# Sequence edits to a nanobody modelled against holo-[acyl-carrier-protein] synthase

## Starting design

The starting design was a 125-residue nanobody (VHH) modelled against holo-[acyl-carrier-protein] synthase from Ramlibacter. All structures were computed, and the effect of each edit was inferred from those predictions rather than measured. Numbering is sequential along each chain and follows no antibody scheme.

Target sequence: MHSENLINALSNGLALAGAKVVGLGIDIVHIPRIEESIRRVGVRFEQRMFTPAEAAYARGVPGQQAERLAARFAAKEAAIKALSLSEVGVDWRDIEVVRHDDGACSLALHGKALEAARARGVARALVCLSHDGDYAAAVVAVVSDTAEQEGS

Starting binder sequence: EVQLQASGGGFVQPGGSLRLSCAASGYTGSIKAMGWFRQAPGKEREFVSAISIRGGGSTYYADSVKGRFTISRDNSKNTVYLQMNSLRAEDTATYYCAPSLSQDLRIDIELVEYWGQGTQVTVSS

Co-folded model of the target and the binder:
């Protein structure tokens, strides 16, 4: 378990962003349990929970699909906590982990998740992902940007 | 592997009440919510209510049952209950419970991994 890495990523993000945190969430996922969901639900698990890009990334290395999907599941769950969305019923694919060419990840919000973020004055969502052994984890912070208020 | 047993159905007159139970057995450590669904003859299975089994026990209800049904839990028994009051003929259905790995209380029926036998509720004069 890399819990220290999660704490460090959060602290660094808050300090480096110079932004005000208005929501915070963490989730930890047992990778074998996601593997079981893949087996039991089949293709519907990927199709209903993950964007085509997320699913493609997860399948990109044989043997790593469950781990990669578990990290993205954890990110979506952490975002639900950070934005208080448990009773809203957002589409899972409206909370998207975007992996960039340098290996860094960001969180893109769409649809109802984006609407909820805007209603709370959220300018950015920050994500950190990690995994070790049988667990994947994500931290999501949603921040206001007082220098860019009303910019949308 | 989680096993769920729904019970407590029966015959009741309109305006009456029933209380359903859903007992979970096996490993439940990954489950974040439990939900009730129902299926009337000739209709698609539909969401009824869900409760978080972590934290403060947040709840969510379909509009058709809000104010009449109350979902509750007893985590020491791994059991969720559905108190159904002011029952109507349109509440007649087989009622099923299902676990969820997500704290999203609008449980996606297409992600339910298995369905048990359910319990029959019949509301008739």
């Amino acid at each position: 378990m890399h819990s220290e890495n999660l704490i460090n990523a959060l602290s660094n993000g808050l300090a480096l962003a110079g932004a005000k945190v208005v929501g915070l969430g963490i989730d930890i996922v047992h990778i074998p349990r996601i593997e079981e969901s893949i087996r039991r639900v089949g293709v519907r698990f990927e199709q209903r929970m993950f964007t085509p890009a997320e699913a493609a990334y997860a399948r990109g290395v044989p043997g790593q699909q469950a781990e990669r999907l578990a990290a993205r599941f954890a990110a979506k769950e952490a975002a639900i906590k950070a934005l208080s969305l448990s009773e809203v019923g957002v589409d899972w694919r409206d909370i998207e982990v975007v992996r960039h060419d340098d290996g860094a990840c960001s969180l893109a919000l769409h649809g109802k998740a984006l609407e909820a973020a805007r209603a709370r004055g959220v300018a950015r969502a920050l994500v950190c992902l990690s995994h070790d052994g049988d667990y994947a984890a994500a931290v999501v912070a949603v921040v206001s940007d007082t220098a860019e208020q009303e910019g949308s | 592997e989680v096993q769920l047993q729904a019970s407590g159905g029966g015959f009741v007159q309109p305006g009456g009440s029933l209380r359903l139970s859903c007992a979970a057995s096996g490993y439940t450590g990954s489950i974040k919510a439990m939900g009730w669904f129902r299926q009337a003859p000739g209709k698609e299975r539909e969401f009824v209510s869900a409760i978080s089994i972590r934290g403060g026990g947040s709840t969510y209800y379909a509009d058709s049952v809000k104010g009449r049904f109350t979902i509750s839990r007893d985590n020491s028994k791994n059991t969720v209950y559905l108190q159904m009051n002011s029952l109507r003929a349109e509440d007649t259905a087989t009622y099923y419970c299902a676990p969820s790995l997500s704290q999203d209380l609008r449980i996606d029926i297409e992600l339910v991994e298995y369905w048990g036998q359910g319990t029959q509720v019949t509301v008739s004069s």

The binder lay across a largely helical surface and an adjoining loop, mainly through CDR3. Early in CDR3, Ser102 and Gln103 hydrogen-bonded to the target's Glu77, Asp104 rested on its Trp92, and Leu105 and Arg106 engaged the backbone of its loop. Further along, the binder's Asp108, Glu110 and Glu113 formed salt bridges with the target's Arg48, Arg44 and Arg33, respectively, while Leu111 lay against Phe45, Arg48 and Met49. In CDR1, Lys32 paired with the target's Asp27 and Glu77.

Each trial edited the working design, the best so far, and was compared with it.

## Trial 1: E113D

E113D ranked about level with the starting design. The shorter CDR3 side chain kept the salt bridge to the target's Arg33 and the hydrogen bond to Ser37, so either acid appeared able to reach these partners. The edit was not retained.

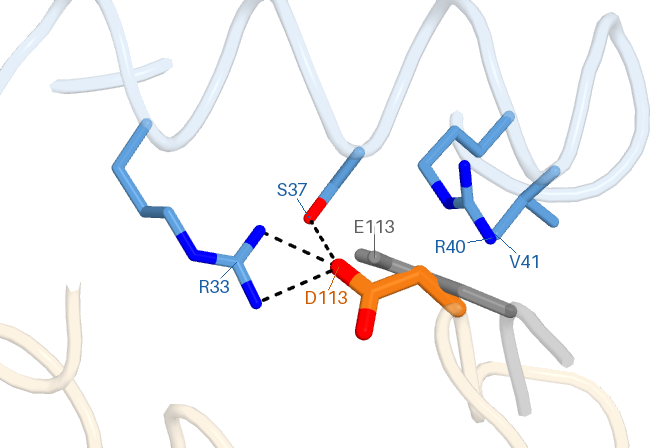
E113D beside target Arg33, Ser37, Arg40 and Val41, with the old side chain in gray, the new one in orange and target residues in blue. The close-ups each come from a single predicted structure, whose polar contacts are dashed; some don't hold up in repeat predictions, and the text doesn't count them.

## Trial 2: D108A

D108A gave a predicted loss and was dropped. Alanine at this CDR3 position still touched the target's Arg48 but could not form the aspartate's salt bridge. The binder's Glu110 switched from Arg44 to Arg48, suggesting that one acid could not serve both target arginines.

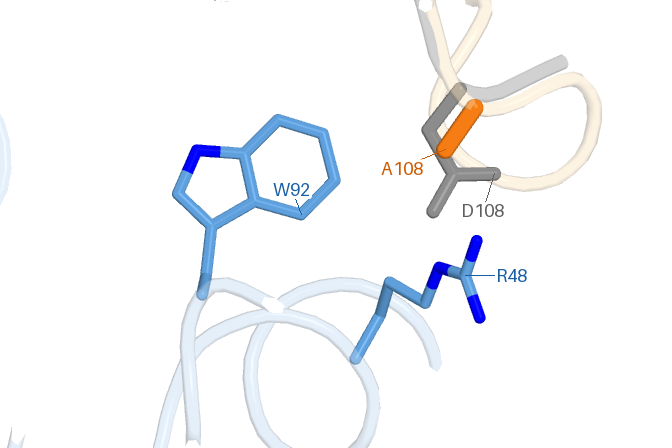
D108A with target Arg48 and Trp92.

## Trial 3: L105F

L105F was strongly disfavored by the calculation and was discarded. Leu105 in CDR3 had formed a backbone-to-backbone hydrogen bond with the target's Ser86, whereas phenylalanine held no lasting contact. The binder's Gln103 also lost its hold on Ile80 and the Glu77 backbone. The bulky ring may have displaced this stretch of CDR3.

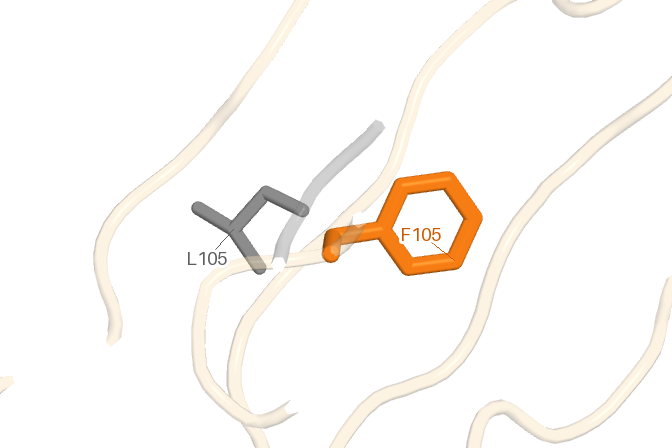
L105F, with the old binder superimposed on the new pose and no target residue near enough to draw.

## Trial 4: L101F

L101F was predicted to strengthen binding and entered the working design. Both side chains at this CDR3 position lay against the target's Arg33, but an aromatic ring offers arginine a broader face and a possible cation–π interaction, which may account for the gain. Elsewhere, the binder's Glu113 added contacts with Arg40 and Val41, and Tyr114 hydrogen-bonded to the target's Glu36.

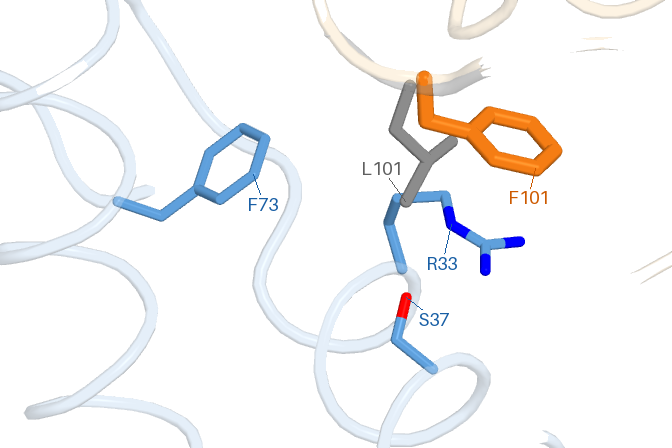
L101F with target Arg33, Ser37 and Phe73.

## Trial 5: E113D

E113D, now alongside Phe101, came out behind in the prediction. Aspartate kept essentially the same contacts with the target's Arg33, Ser37, Arg40 and Val41, so these did not explain why a previously neutral edit had become costly. Glu113 stayed.

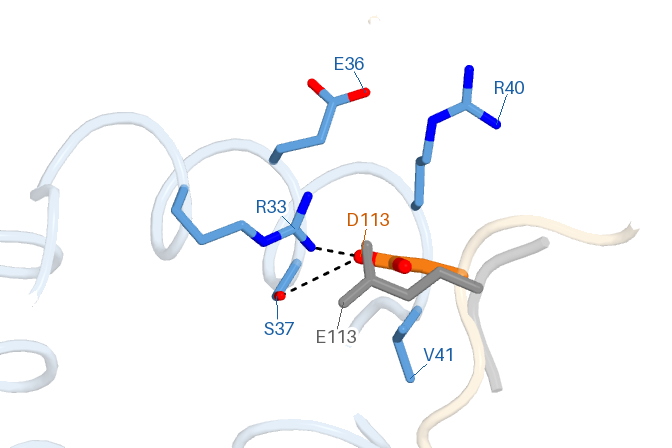
E113D with target Arg33, Glu36, Ser37, Arg40 and Val41.

## Trial 6: D104N

D104N produced a predicted gain and was carried forward. Asparagine preserved the contact with the target's Trp92 and added a hydrogen bond to the backbone of Val90. Its neutral amide can donate hydrogen bonds, unlike a charged carboxylate, and probably suited this loop edge better. In CDR2, Ser58 and Thr59 also engaged the target's Glu87, although CDR3 lost the bonds from Ser102 to Glu77 and from Arg106 to Val88.

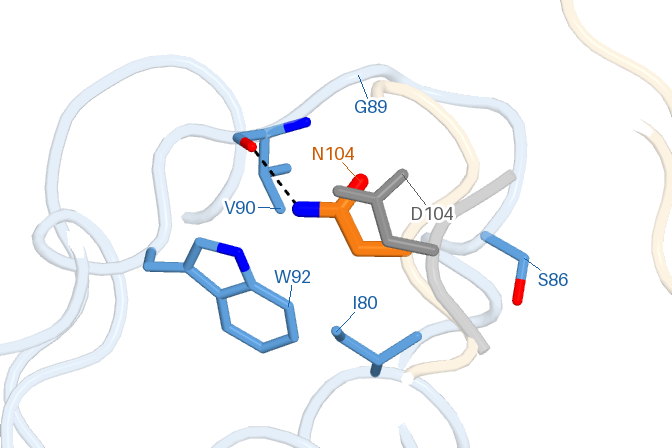
D104N with target Ile80, Ser86, Gly89, Val90 and Trp92.

## Trial 7: Q103S

Q103S left the ranking essentially unchanged and was not kept. Serine gave up the glutamine's packing against the target's Ile80 and Lys81, but hydrogen-bonded to Glu77 through both backbone and side chain. A small polar residue thus seemed sufficient at this CDR3 position.

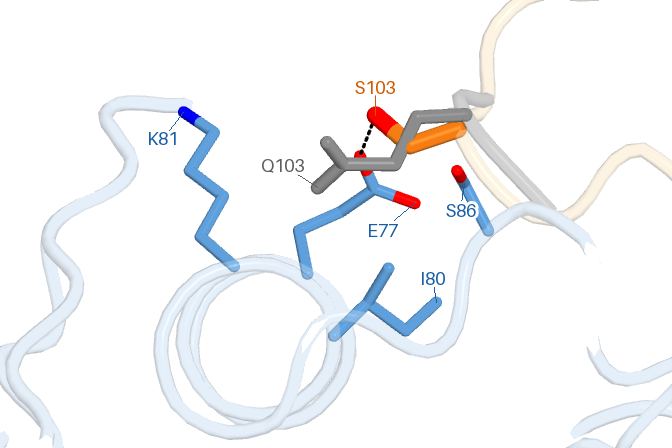
Q103S with target Glu77, Ile80, Lys81 and Ser86.

## Trial 8: N104V

N104V ranked lower, and Asn104 remained. Valine touched the target's Ile80 as well as Trp92 but could not hydrogen-bond to the Val90 backbone. The binder's Thr59 and Tyr60 also lost contacts with the target loop. As with aspartate, the missing side-chain donor was a plausible cause.

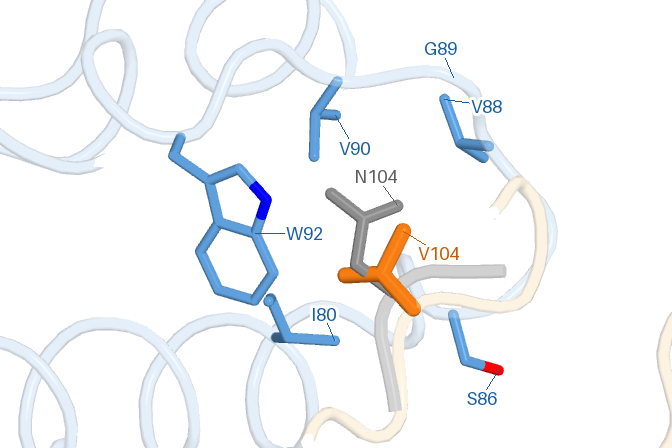
N104V with target Ile80, Ser86, Val88, Gly89, Val90 and Trp92.

## Trial 9: S52A

S52A was neutral in the prediction and was set aside. Neither serine nor alanine at this CDR2 position had a persistent target contact, so the hydroxyl apparently contributed little.

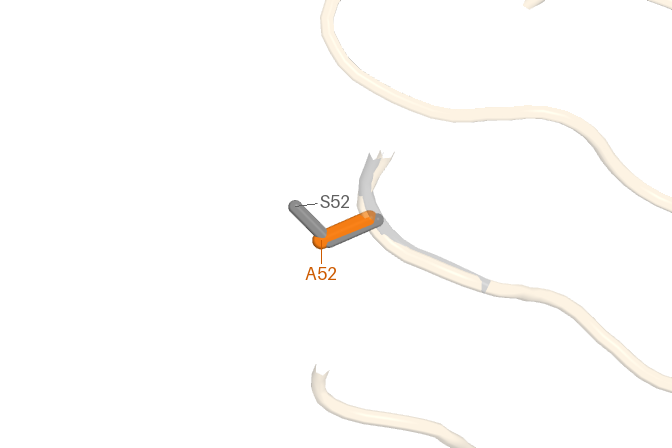
S52A, with no target residue near enough to draw.

## Trial 10: R106K

R106K ranked about the same, and the working design kept arginine. Lysine still lay against the target's Gly89, but lost the backbone hydrogen bonds to Gly89 and Val90 and came near the like-charged Lys112. Those bonds from CDR3 appeared dispensable.

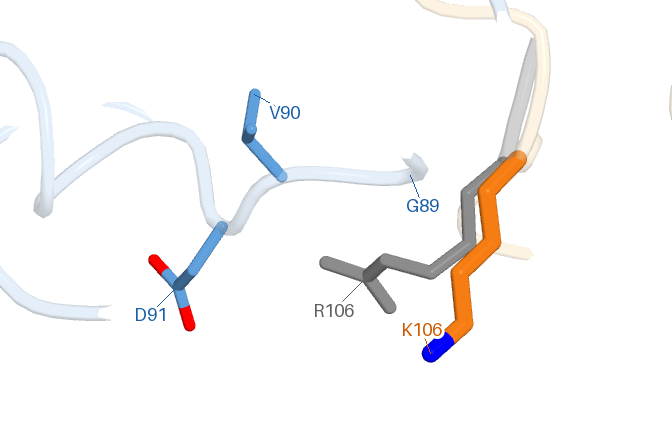
R106K with target Gly89, Val90 and Asp91.

## Trial 11: G57A+S102G

G57A+S102G came out ahead in the prediction, and both edits joined the working design. Position 57 in CDR2 had no stable target contact before or after. In CDR3, Ser102 had packed against the target's Phe73 and Trp92, whereas glycine only grazed them and Glu77. The binder's Arg106 gained a salt bridge to Asp91. Glycine may have let CDR3 settle more comfortably, but the contributions of the two edits were not separated.

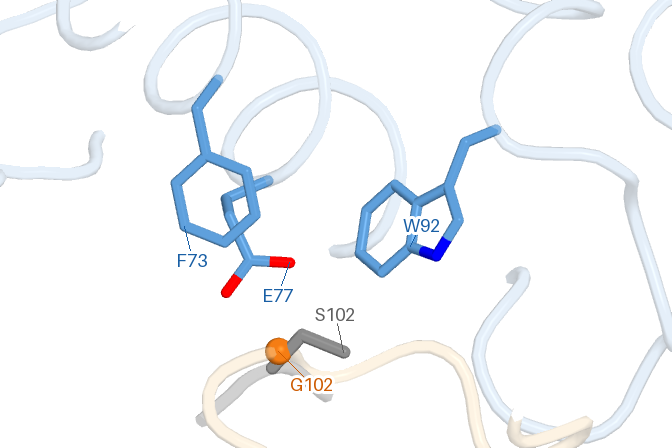
S102G with target Phe73, Glu77 and Trp92.

## Trial 12: G102S+N104D

G102S+N104D caused a large predicted loss and was rejected. Ser102 regained a hydrogen bond to the target's Glu77, but Asp104 lacked the bond to Val90, and the binder's Ser58, Thr59 and Tyr60 lost contacts with the target loop. This double reversion agreed with the earlier preference for Asn104 and suggested that Ala57 could not sustain the gains alone.

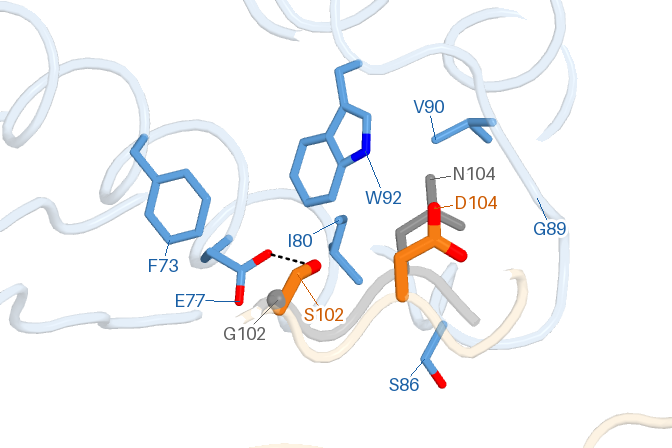
G102S+N104D with target Phe73, Glu77, Ile80, Ser86, Gly89, Val90 and Trp92.

## Trial 13: R106K

R106K again made no appreciable predicted difference and was not adopted. This time lysine gave up the salt bridge to the target's Asp91 as well as the bonds to Gly89 and Val90. It kept a positive charge and the packing on Gly89, which may have been enough.

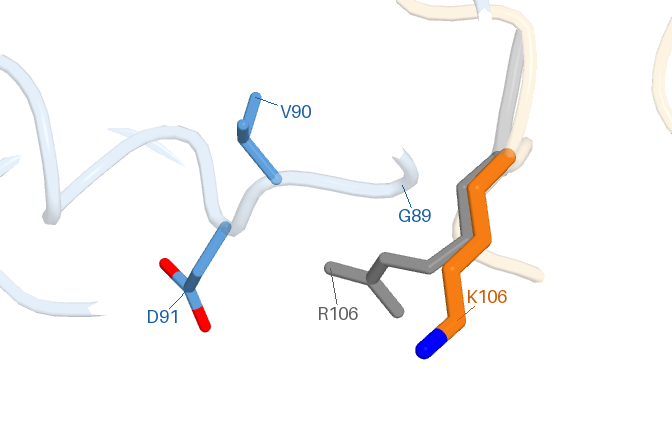
R106K with target Gly89, Val90 and Asp91.

## Trial 14: S58I

S58I ranked level with the working design, which kept serine. Isoleucine still touched the target's Glu87, but the hydrogen bonds to it from binder positions 58 and 59 disappeared. These CDR2 bonds therefore seemed to matter little by themselves.

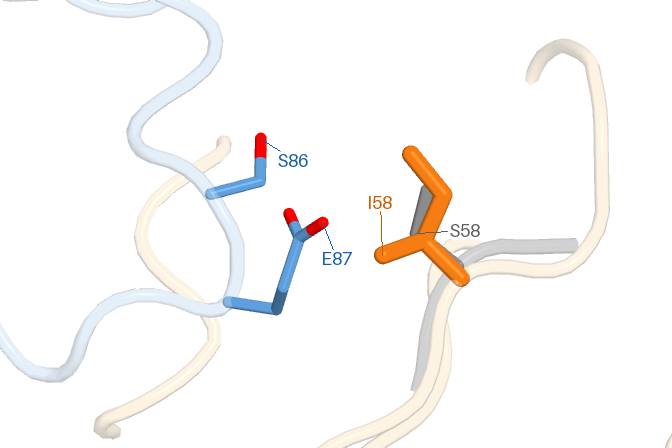
S58I with target Ser86 and Glu87.

## Trial 15: L105G

L105G was predicted to weaken binding and was not retained. Glycine preserved the backbone hydrogen bond to the target's Ser86 but lost the packing against it, and the neighboring Arg106 released Gly89 and Val90. Together with the phenylalanine result, this suggested that a medium-sized side chain helped position CDR3 against the target loop.

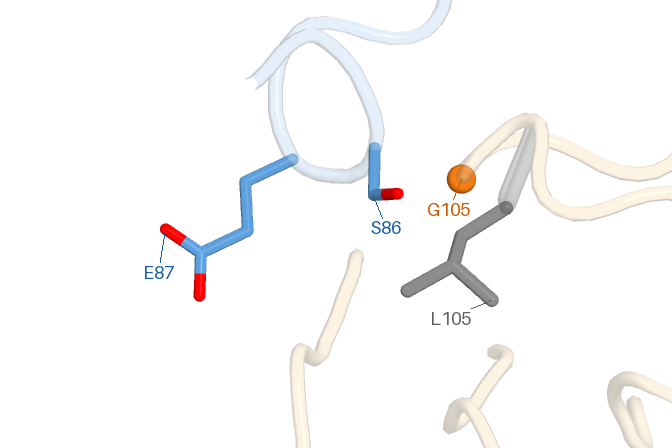
L105G with target Ser86 and Glu87.

## Trial 16: E110Y+Y114S

E110Y+Y114S yielded neither a predicted gain nor a loss, and neither edit was kept. In CDR3, Tyr110 lost the glutamate's salt bridge to the target's Arg44 but still lay against Arg48, while Ser114 only brushed Arg40, where tyrosine had packed. Both contacts appeared replaceable, although opposing effects could have cancelled.

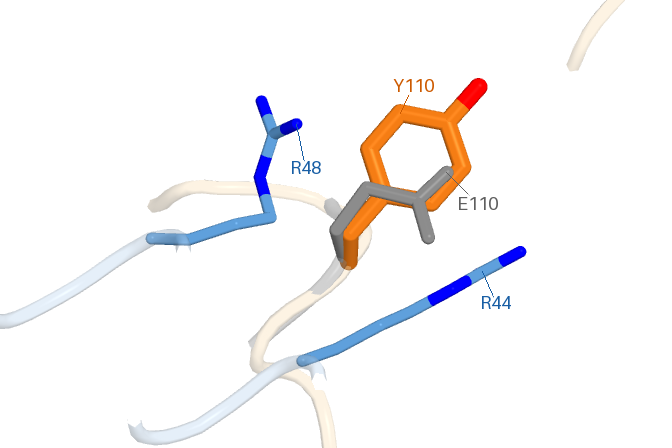
E110Y with target Arg44 and Arg48.

## Trial 17: N104F+L105T

N104F+L105T ranked far lower and was discarded. Phe104 spread across the target's Ile80, Leu85, Ser86, Val90 and Trp92 but lacked the hydrogen bond to Val90. Thr105 kept the backbone bond to Ser86 and added a side-chain bond, while the binder's framework residue Tyr60 lost contact with Glu87 and Gly89. Broader contact did not rescue the pair, and the loss could not be assigned to either edit.

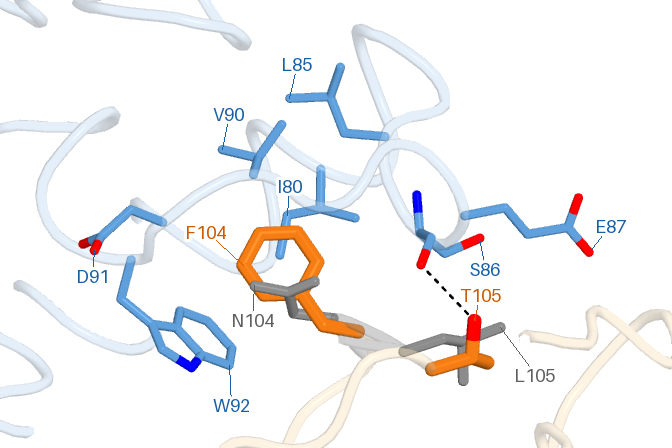
N104F+L105T with target Ile80, Leu85, Ser86, Glu87, Val90, Asp91 and Trp92.

## Trial 18: Q103S

Q103S, now next to Gly102, again ranked about the same and was not kept. Serine lost the packing against the target's Lys81 and the bond to the Glu77 backbone, yet its own backbone and hydroxyl still hydrogen-bonded to Glu77, as in its earlier trial.

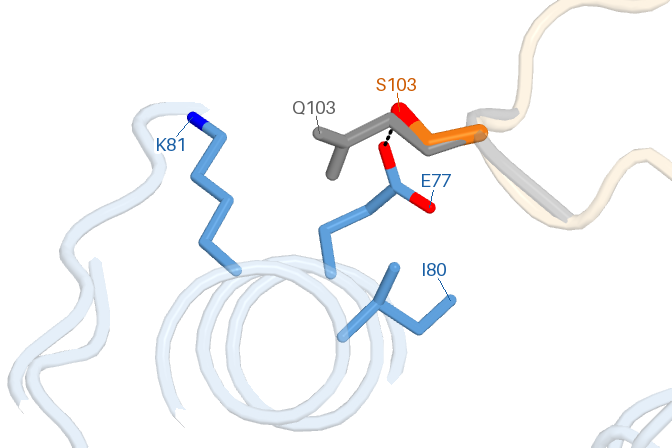
Q103S with target Glu77, Ile80 and Lys81.

## Final design

The best design, reached in trial 11, carried G57A+L101F+S102G+D104N. It ranked far higher than the starting design, and its interface was predicted with confidence.

Final binder sequence: EVQLQASGGGFVQPGGSLRLSCAASGYTGSIKAMGWFRQAPGKEREFVSAISIRGGASTYYADSVKGRFTISRDNSKNTVYLQMNSLRAEDTATYYCAPSFGQNLRIDIELVEYWGQGTQVTVSS

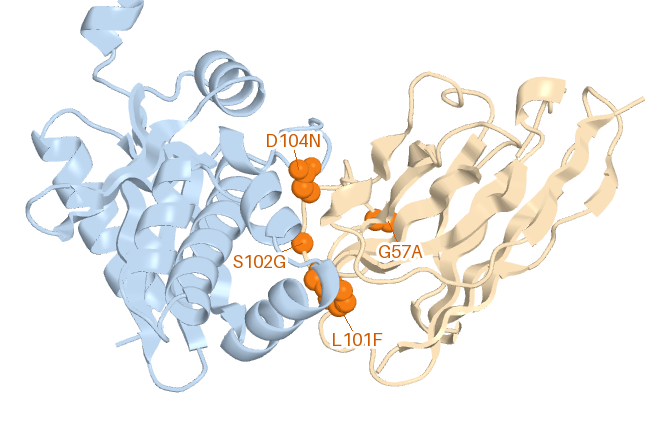
The final complex, with the target in pale blue, the binder in pale orange and side chains that differ from the start as orange spheres.

## What the predictions favor at this site

Along the target's arginine-rich helices, the predictions favored an aromatic ring at binder position 101 against Arg33 and an acid at 108 facing Arg48. With Phe101 present, glutamate was preferred to aspartate at 113. Lys32, paired with the target's Asp27 and Glu77, and Leu111, against its Phe45 and Arg48, also formed part of the modelled interface but were never varied.

At the target loop, the calculation favored Asn104, a neutral hydrogen-bond donor reaching the Val90 backbone beside Trp92, and the medium-sized Leu105 against Ser86. Gly102 and Ala57 were favored as a pair. Position 103 accepted either polar side chain tried against Glu77, and 106 accepted either arginine or lysine. The edits at 52 and 58, and the paired edits at 110 and 114, were tolerated.

The predictions argued against aspartate or valine at 104, phenylalanine or glycine at 105, the Phe104 and Thr105 combination, and removal of the charge at 108.